Reshaping an antibody interface on a DUF3850 protein

The surface this antibody Fv covers is a patch of strands and loops, with a short helix at one edge, on a DUF3850 domain-containing protein from Flavobacteriales. Hydrophobic side chains sit there alongside charged ones and exposed backbone. All structures and binding effects described here are computed, and none is measured.

The target: MRVHELKVKQPFYDDLYFQKKSFEVRLNDRNYKKGDILHLKEFPKENFEKQTGLFREVIYILEGGEYGIKKDYVVLGLKKIEIK

The starting Fv: VH: DVQLQESGPSLVKPSQTLSLTCSVTGDSSIIPLASWIRKFPGNRLEYMGYVLLSYLKYYNPSLKSRISITRDTSKNQYYLDLNSVTTEDTATYYCANLRSDYWGQGTLVTVSA VL: DIVLTQSPATLSVTPGNSVSLSCRASQSIKKNVHWYQQKSHESPRLLIKYASELLSGIPSRFSGSGSGTDFTLSINSVETEDFGMYFCQQTYDENLTFGGGTKLEIK

Backbone model:
């Protein structure tokens, strides 16, 4: 399991926060695997580095090359992780 | 605005458990991930493992039978326990958050009879 | 495990000259390599992430390049505060590994 920091612009950050959006489309330069954690941070944002952000588990990976998705991209299906 | 500090014994006997504490001070709300890294004599670095959000854990496979990394949320402290140590475990131990580039100062632990 | 091989083991340089430090991976890690500096009696400091992304606050004389298996850390016009150890680290797989390091020392 690895943790990937990713920058997310509005409105997608809020959509992830409120769970209206439960996926990410990314260039697969990180070798994403099921069980990996995404640490999603709003960007741009004042004090970007200090924000807590969102944590999501990768539970599904759709490889690009079909459905109009570029071959080097992936769609990551996400599940909420509770922070205590 | 965040400080990490390792503490624990500087000398441990073979076969004992090495136990270290990482204390986090300052604005600790931004460090939900704690890692332990060690540097051996000769400057070789080894990633030991981490705890995320107090329960999501990863341990280096070479250590998995001997290592435990835990968090006490009430004290804002992280712990490393390494069982059954040998002289090969002599190293400087760091607690860190690699994503935010926060490191403690490191603590040298010598394993010697 | 993914092995990172750093070369040279030691690099002697006169301040003001430029240097390049090499990190080679045993398999393709795309751009999943990061560079750390560690001066004597200090903790490591992250300089570059993902092969070429310079961290905020790091002098612009530092740069990184490469993809796949071959990566380079470059320092233009080395300054006296740059002497110390340099390590590469990979995050391509979950068993995170470091290179053996390059010592940058004054000639």
């Amino acid at each position: 399991m690895r943790v990937h920091e990713l920058k997310v612009k509005q409105p997608f950050y809020d959509d992830l926060y409120f769970q209206k959006k439960s996926f990410e489309v990314r260039l697969n330069d990180r070798n994403y695997k099921k069980g990996d954690i995404l640490h999603l941070k709003e960007f741009p944002k004042e004090n970007f580095e200090k924000q807590t952000g969102l944590f999501r588990e990768v539970i599904y990976i759709l490889e690009g090359g079909e459905y109009g998705i570029k071959k080097d991209y992936v769609v990551l299906g996400l599940k909420k992780i509770e922070i205590k | 605005d965040v400080q990490l500090q390792e503490s624990g014994p500087s000398l441990v006997k073979p076969s004992q458990t090495l136990s270290l504490t990482c204390s986090v001070t300052g604005d600790s709300s931004i460090i939900p991930l704690a890692s332990w890294i060690r540097k051996f004599p000769g400057n070789r670095l080894e990633y030991m493992g981490y705890v995320l959000l107090s329960y999501l854990k990863y341990y280096n496979p070479s250590l998995k039978s001997r290592i435990s990394i835990t968090r006490d949320t009430s004290k804002n402290q992280y712990y490393l326990d390494l069982n059954s140590v040998t002289t090969e475990d002599t190293a400087t131990y760091y607690c860190a958050n690699l994503r935010s580039d926060y490191w403690g100062q490191g603590t040298l632990v010598t394993v010697s009879a | 495990d993914i092995v990172l091989t750093q070369s040279p083991a030691t690099l002697s340089v006169t301040p003001g000259n430029s240097v390049s430090l090499s990190c080679r991976a045993s398999q393709s890690i795309k751009k999943n390599v990061h560079w750390y500096q560690q001066k004597s009696h200090e903790s490591p400091r992250l300089l570059i992430k993902y092969a070429s992304e310079l961290l905020s606050g790091i002098p612009s004389r530092f740069s990184g390049s490469g993809s796949g298996t071959d990566f380079t850390l470059s320092i233009n016009s080395v300054e006296t505060e740059d002497f110390g150890m340099y390590f590469c680290q990979q995050t391509y797989d979950e068993n995170l590994t470091f290179g053996g390091g390059t010592k940058l020392e004054i000639k």

Antibody residues are marked HC (heavy chain) or LC (light chain) and numbered sequentially along each chain. Unmarked residues belong to the target. Each round is compared with the working design, the best so far.

What do HC L52F, LC K30R and LC D93Q do together? The CDR-H2 leucine rests on I37 and F55, the lysine hydrogen bonds to the N28 backbone, and the aspartate grazes R2. Predicted affinity is lower, so the starting design stays. The phenylalanine reaches M1 and I81 but leaves F55, while the arginine keeps its bond and adds D29. No single edit stands out as the cause.

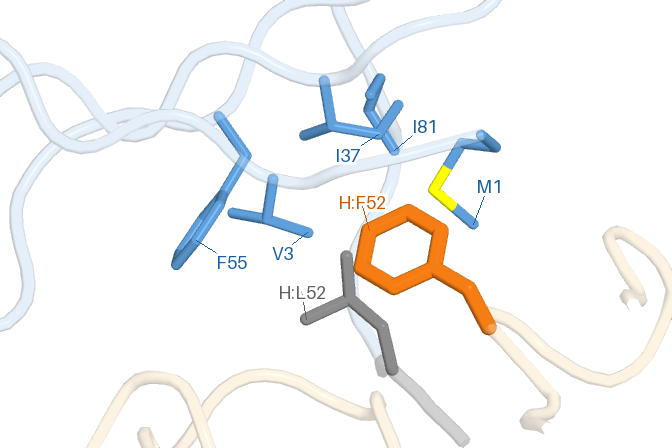
HC L52F near M1, I37, F55 and I81, with the old side chain gray, the new one orange and the target blue. These views use one predicted model apiece and draw its polar contacts as dashes; the text goes by what most predictions agree on, which may be fewer bonds.

How about HC S29R with HC L98Y? The CDR-H1 serine brushes T52, and the CDR-H3 leucine has no stable contact. The modelled interface improves, and both edits carry forward. The tyrosine lies against V3 and hydrogen bonds to H39, a possible source of the gain, while the arginine still only brushes T52.

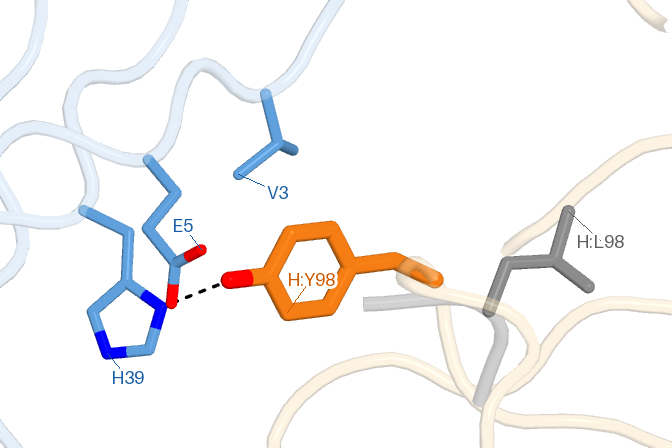
HC L98Y near V3, E5 and H39, with the old binder laid onto the new pose.

What happens with HC I31V and HC P32D in CDR-H1? The isoleucine is clear of the target, and the proline sits on F55. Predicted affinity is about the same, and neither is kept. The aspartate still meets F55, so that contact may not require proline.

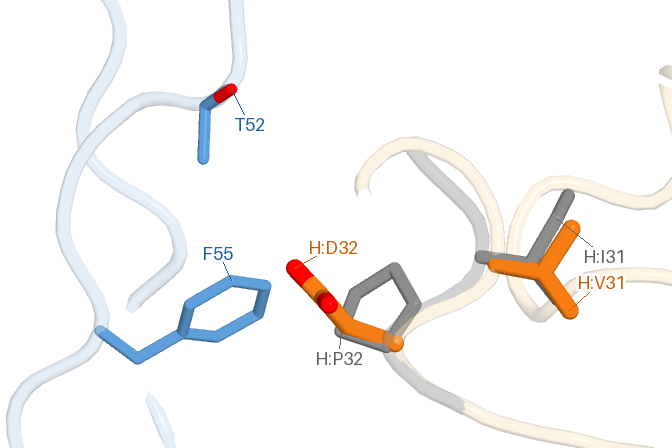
HC P32D and HC I31V beside T52 and F55.

Where do LC K31R, LC L55R and LC T91N lead? Only the CDR-L3 threonine has a steady contact, a backbone hydrogen bond to R2. This version is expected to be a stronger binder and becomes the working design. The asparagine keeps that bond, and the arginines edge toward D29 and E49, whose negative charges may suit them. LC Y50 also gains a bond to the E5 backbone.

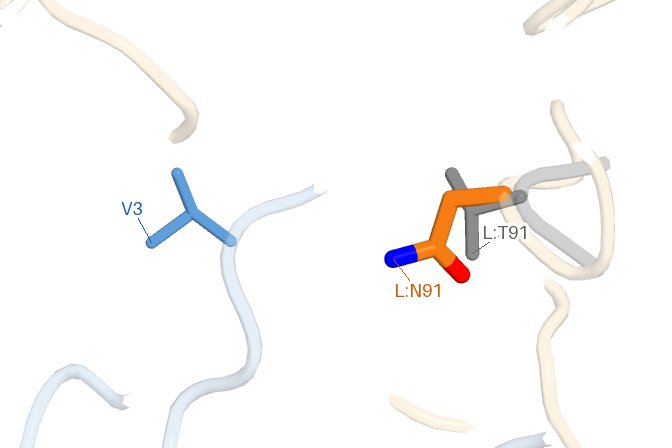
LC T91N beside V3.

What comes of HC L56F, LC K49W and LC S56D? The leucine touches I81, the framework lysine forms salt bridges with E5 and E49, and the serine bonds to E49 through its backbone. The result is a predicted loss, and all three are dropped. The phenylalanine adds M1, but tryptophan gives up both bridges and aspartate puts negative charge near E49. The lost charge pairing is the likely cost.

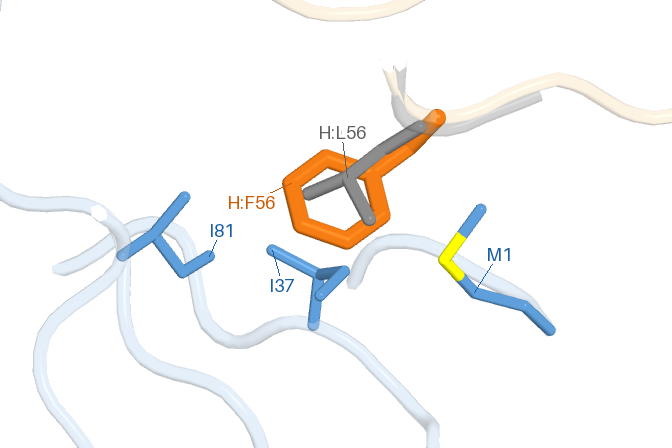
HC L56F near M1, I37 and I81.

How does HC L52F fare with HC I30L? The leucine packs against I37 and F55, and the isoleucine skims K50. Predicted affinity holds level, so the working design stands. The ring spans M1, I37, F55 and I81, and the new leucine makes only glancing contacts. Neighbors lose packing on V3 and I81, perhaps offsetting the ring's reach.

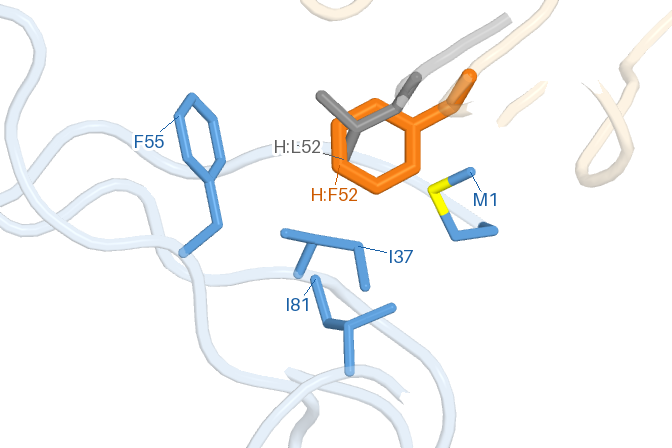
HC L52F among M1, I37, F55 and I81.

What about HC L53I, HC Y55F and HC L56F, all in CDR-H2? The first leucine covers I81 and I83, the tyrosine bonds to the E82 backbone and touches K84, and the second leucine meets I81. The modelled interface is essentially unchanged, and the edits are set aside. HC F56 spreads onto M1, I37 and E57, but HC I53 leaves I81 and the tyrosine's bond disappears. These changes may cancel.

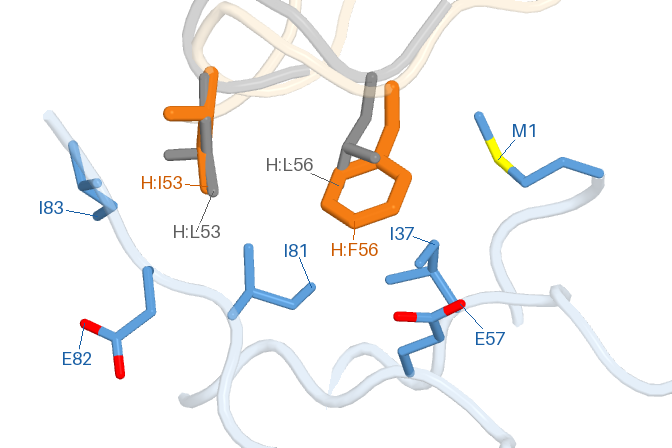
HC L56F and HC L53I near M1, I37, E57 and I81 to I83.

What if HC L52F comes with HC R99V and HC S100D? The leucine again contacts I37 and F55, while neither CDR-H3 residue has a steady partner. The combination is expected to enhance affinity and is adopted. The ring covers the same four residues as it did with HC I30L, and the CDR-H3 pair still makes no lasting contact. Since that packing brought no net gain earlier, a less positive loop near K41 may contribute.

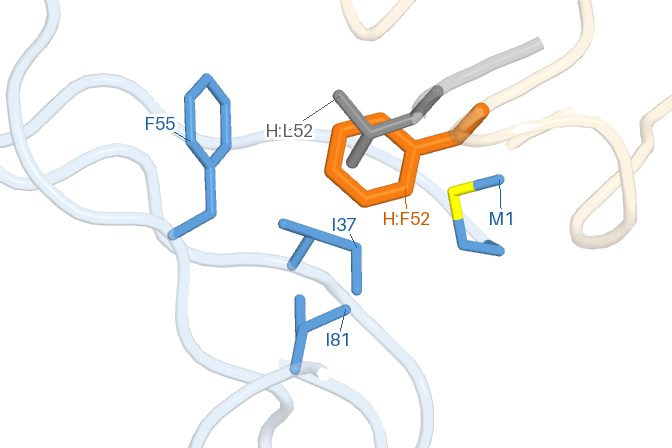
HC L52F against M1, I37, F55 and I81.

What follows from reverting three residues with HC R29S, HC Y98L and LC N91T? The arginine now hydrogen bonds to T52 and the K50 backbone, the tyrosine grazes V3, and the asparagine's backbone bonds to R2. Predicted affinity is far lower, and the reversions are discarded. The pose shifts, serine makes neither of the arginine's bonds, and LC K49 loses its bridge to E49. Threonine keeps the R2 bond, so the arginine is a plausible anchor, though it is not isolated here.

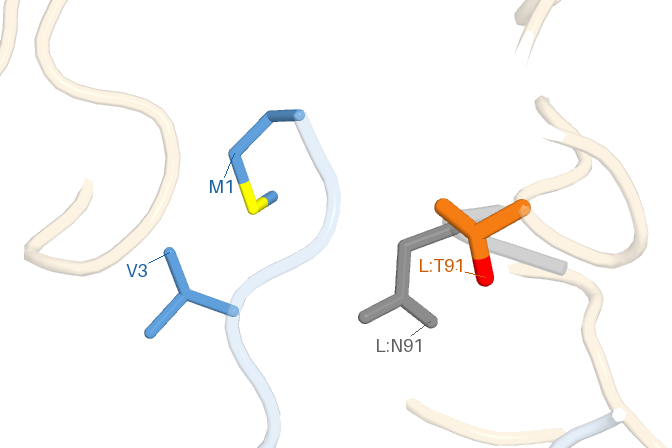
LC N91T near M1 and V3.

How do HC A34L and LC E94W play out? The alanine is off the target, and the CDR-L3 glutamate hydrogen bonds to the M1 backbone. The modelled interface deteriorates, and neither stays. Leucine finds no partner, and tryptophan only skims M1 and R2. An acid probably suits the chain's positively charged amino end better than a bulky ring.

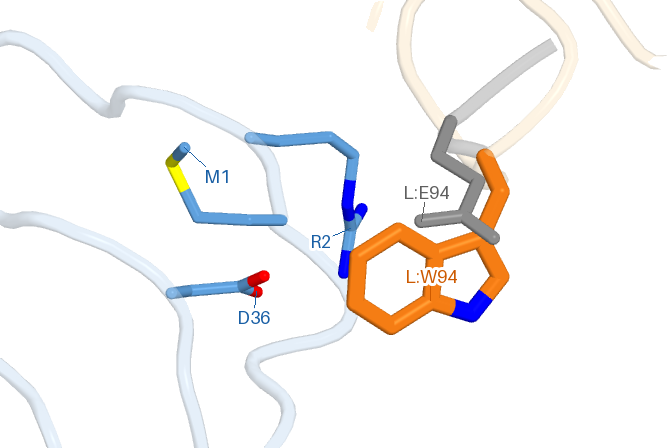
LC E94W near M1, R2 and D36.

What is the effect of HC Y55S and HC Y98L? The tyrosines make only light contacts, the first with I81 and E82, the second with V3. There is no clear predicted change, and the working design keeps both tyrosines. Neither replacement holds the target, which suggests both rings are dispensable at this stage. It also points to HC R29S or LC N91T for the earlier large loss.

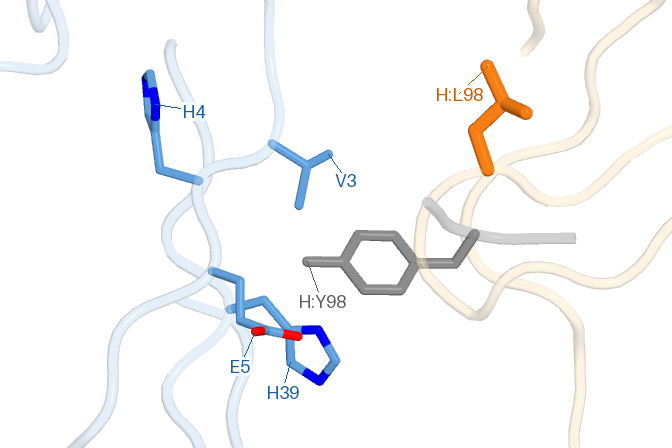
HC Y98L near V3, H4, E5 and H39.

And LC Y50Q with LC E94K? The CDR-L2 tyrosine lies on R30 and hydrogen bonds to both it and the E5 backbone, while the glutamate holds M1. The pair is expected to reduce affinity and is left behind. Glutamine still touches R30 and lysine lies against R2, but all those hydrogen bonds vanish. Their loss, plus a positive charge beside R2, probably outweighs a new salt bridge from LC R31 to D29.

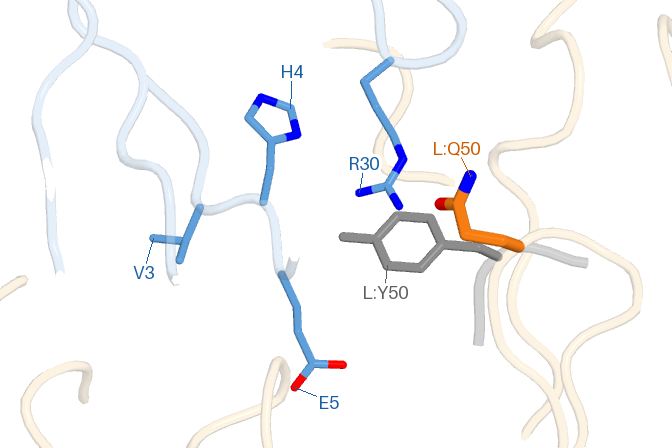
LC Y50Q near V3, H4, E5 and R30.

What do LC N32D and LC Y92S change? The asparagine bonds to the D29 backbone and touches R30. The tyrosine lies on N31 and makes backbone bonds to R2 and N31. Predicted affinity is much the same, so neither is retained. Aspartate switches to a salt bridge with R2, and serine keeps only the R2 bond, an apparently even trade.

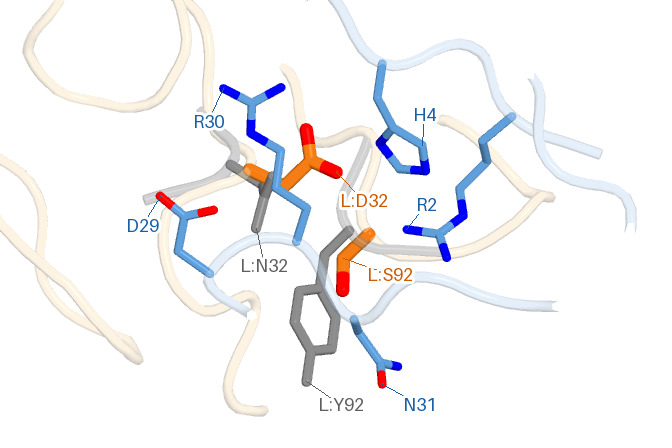
LC N32D and LC Y92S near R2, H4 and D29 to N31.

What happens when HC Y55S is paired with LC E94W? The tyrosine brushes I81 and E82, and the glutamate bonds to M1. This variant is expected to be a weaker binder and is dropped. Serine makes no steady contact, and tryptophan again forfeits the M1 bond. Because HC Y55S was part of a neutral round, the glutamate's removal is the likelier cause.

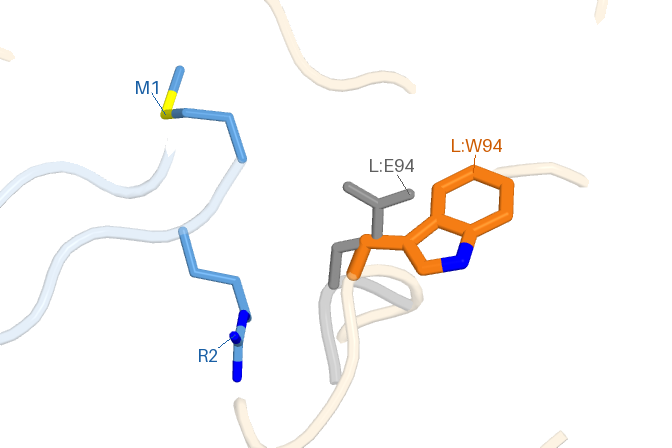
LC E94W beside M1 and R2.

How do HC V99F and LC S56G fare? The valine has no stable contact, and the serine touches E49 and bonds to it through its backbone. They bring a predicted gain and join the working design. The phenylalanine reaches V3, glycine preserves the backbone bond, and HC D100 now forms a salt bridge with K41. The added packing and charge pair could both contribute.

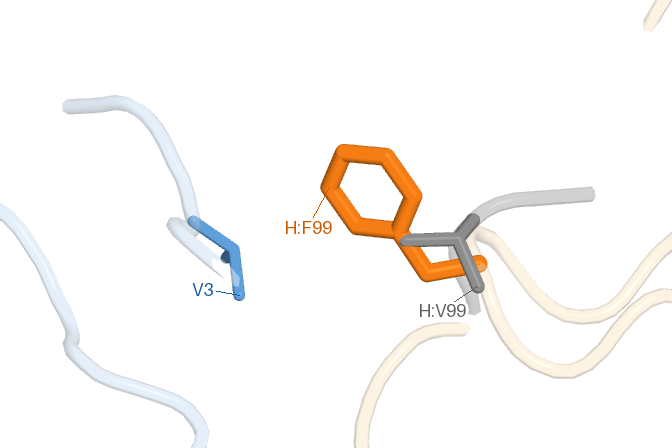
HC V99F beside V3.

What results from HC P32M, HC Y50V and LC N32Q? The proline rests on F55, the tyrosine packs against M1 and bonds to its backbone, and the asparagine holds D29 and R30. Predicted affinity is lower, and none is kept. Methionine adds I83, but valine only grazes M1 and glutamine loses the D29 bond. Giving up these bonds to the target's backbone likely costs more than the packing returns.

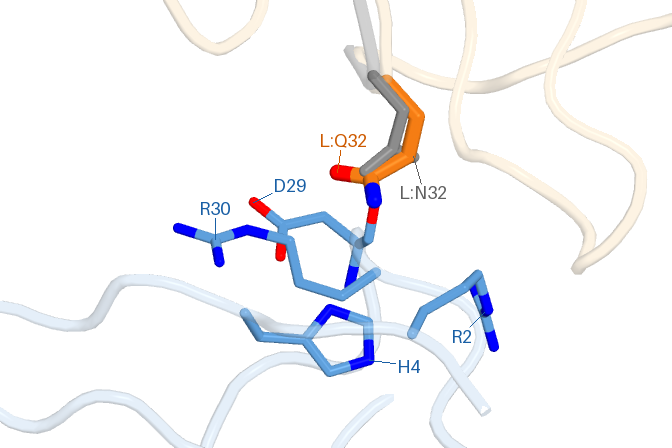
LC N32Q near R2, H4, D29 and R30.

What about HC F52R with HC L53S? The phenylalanine covers M1, I37, F55 and I81, and the leucine touches I83. The modelled interface deteriorates, so both are rejected. Arginine gains a salt bridge with E57 but leaves F55 and I81, and serine lets go of I83. The bridge apparently cannot replace that hydrophobic cover.

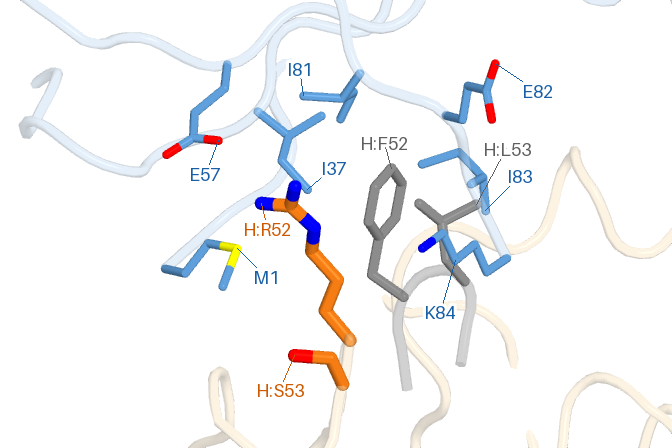
HC F52R and HC L53S near M1, I37, E57 and I81 to K84.

The best design overall carries HC S29R, HC L52F, HC L98Y, HC R99F, HC S100D, LC K31R, LC L55R, LC S56G and LC T91N. It is expected to be a far stronger binder than the start, and its interface is modelled with confidence.

Its sequence: VH: DVQLQESGPSLVKPSQTLSLTCSVTGDSRIIPLASWIRKFPGNRLEYMGYVFLSYLKYYNPSLKSRISITRDTSKNQYYLDLNSVTTEDTATYYCANYFDDYWGQGTLVTVSA VL: DIVLTQSPATLSVTPGNSVSLSCRASQSIKRNVHWYQQKSHESPRLLIKYASELRGGIPSRFSGSGSGTDFTLSINSVETEDFGMYFCQQNYDENLTFGGGTKLEIK

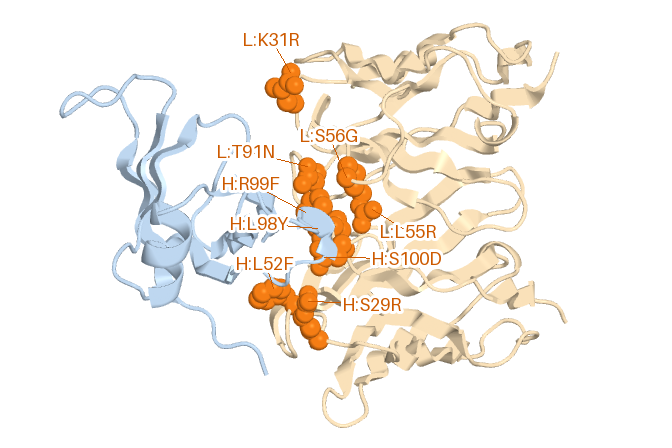
The final complex, with the target pale blue, the binder pale orange and side chains that differ from the start as orange spheres.

The predictions favor hydrophobic cover in the middle of this site, with the caveat that edits were always tested in groups. HC F52 and HC L53 cover M1, I37, F55, I81 and I83, and HC F99 covers V3. Around them, they favor side chains that hydrogen bond to exposed backbone: HC Y50 and LC E94 at M1, LC Y50 at E5, and HC R29 at K50. LC N32 does this at D29, though an aspartate pairing with R2 appears tolerable.

The predictions also favor matched charges, with LC K49 between E5 and E49 and HC D100 facing K41. They argue against tryptophan or lysine at LC 94, tryptophan at LC 49 combined with an acid at LC 56, and polar replacements at HC 52 and HC 53 together. Extra bulk does not appear to pay when it comes at the price of these hydrogen bonds and salt bridges.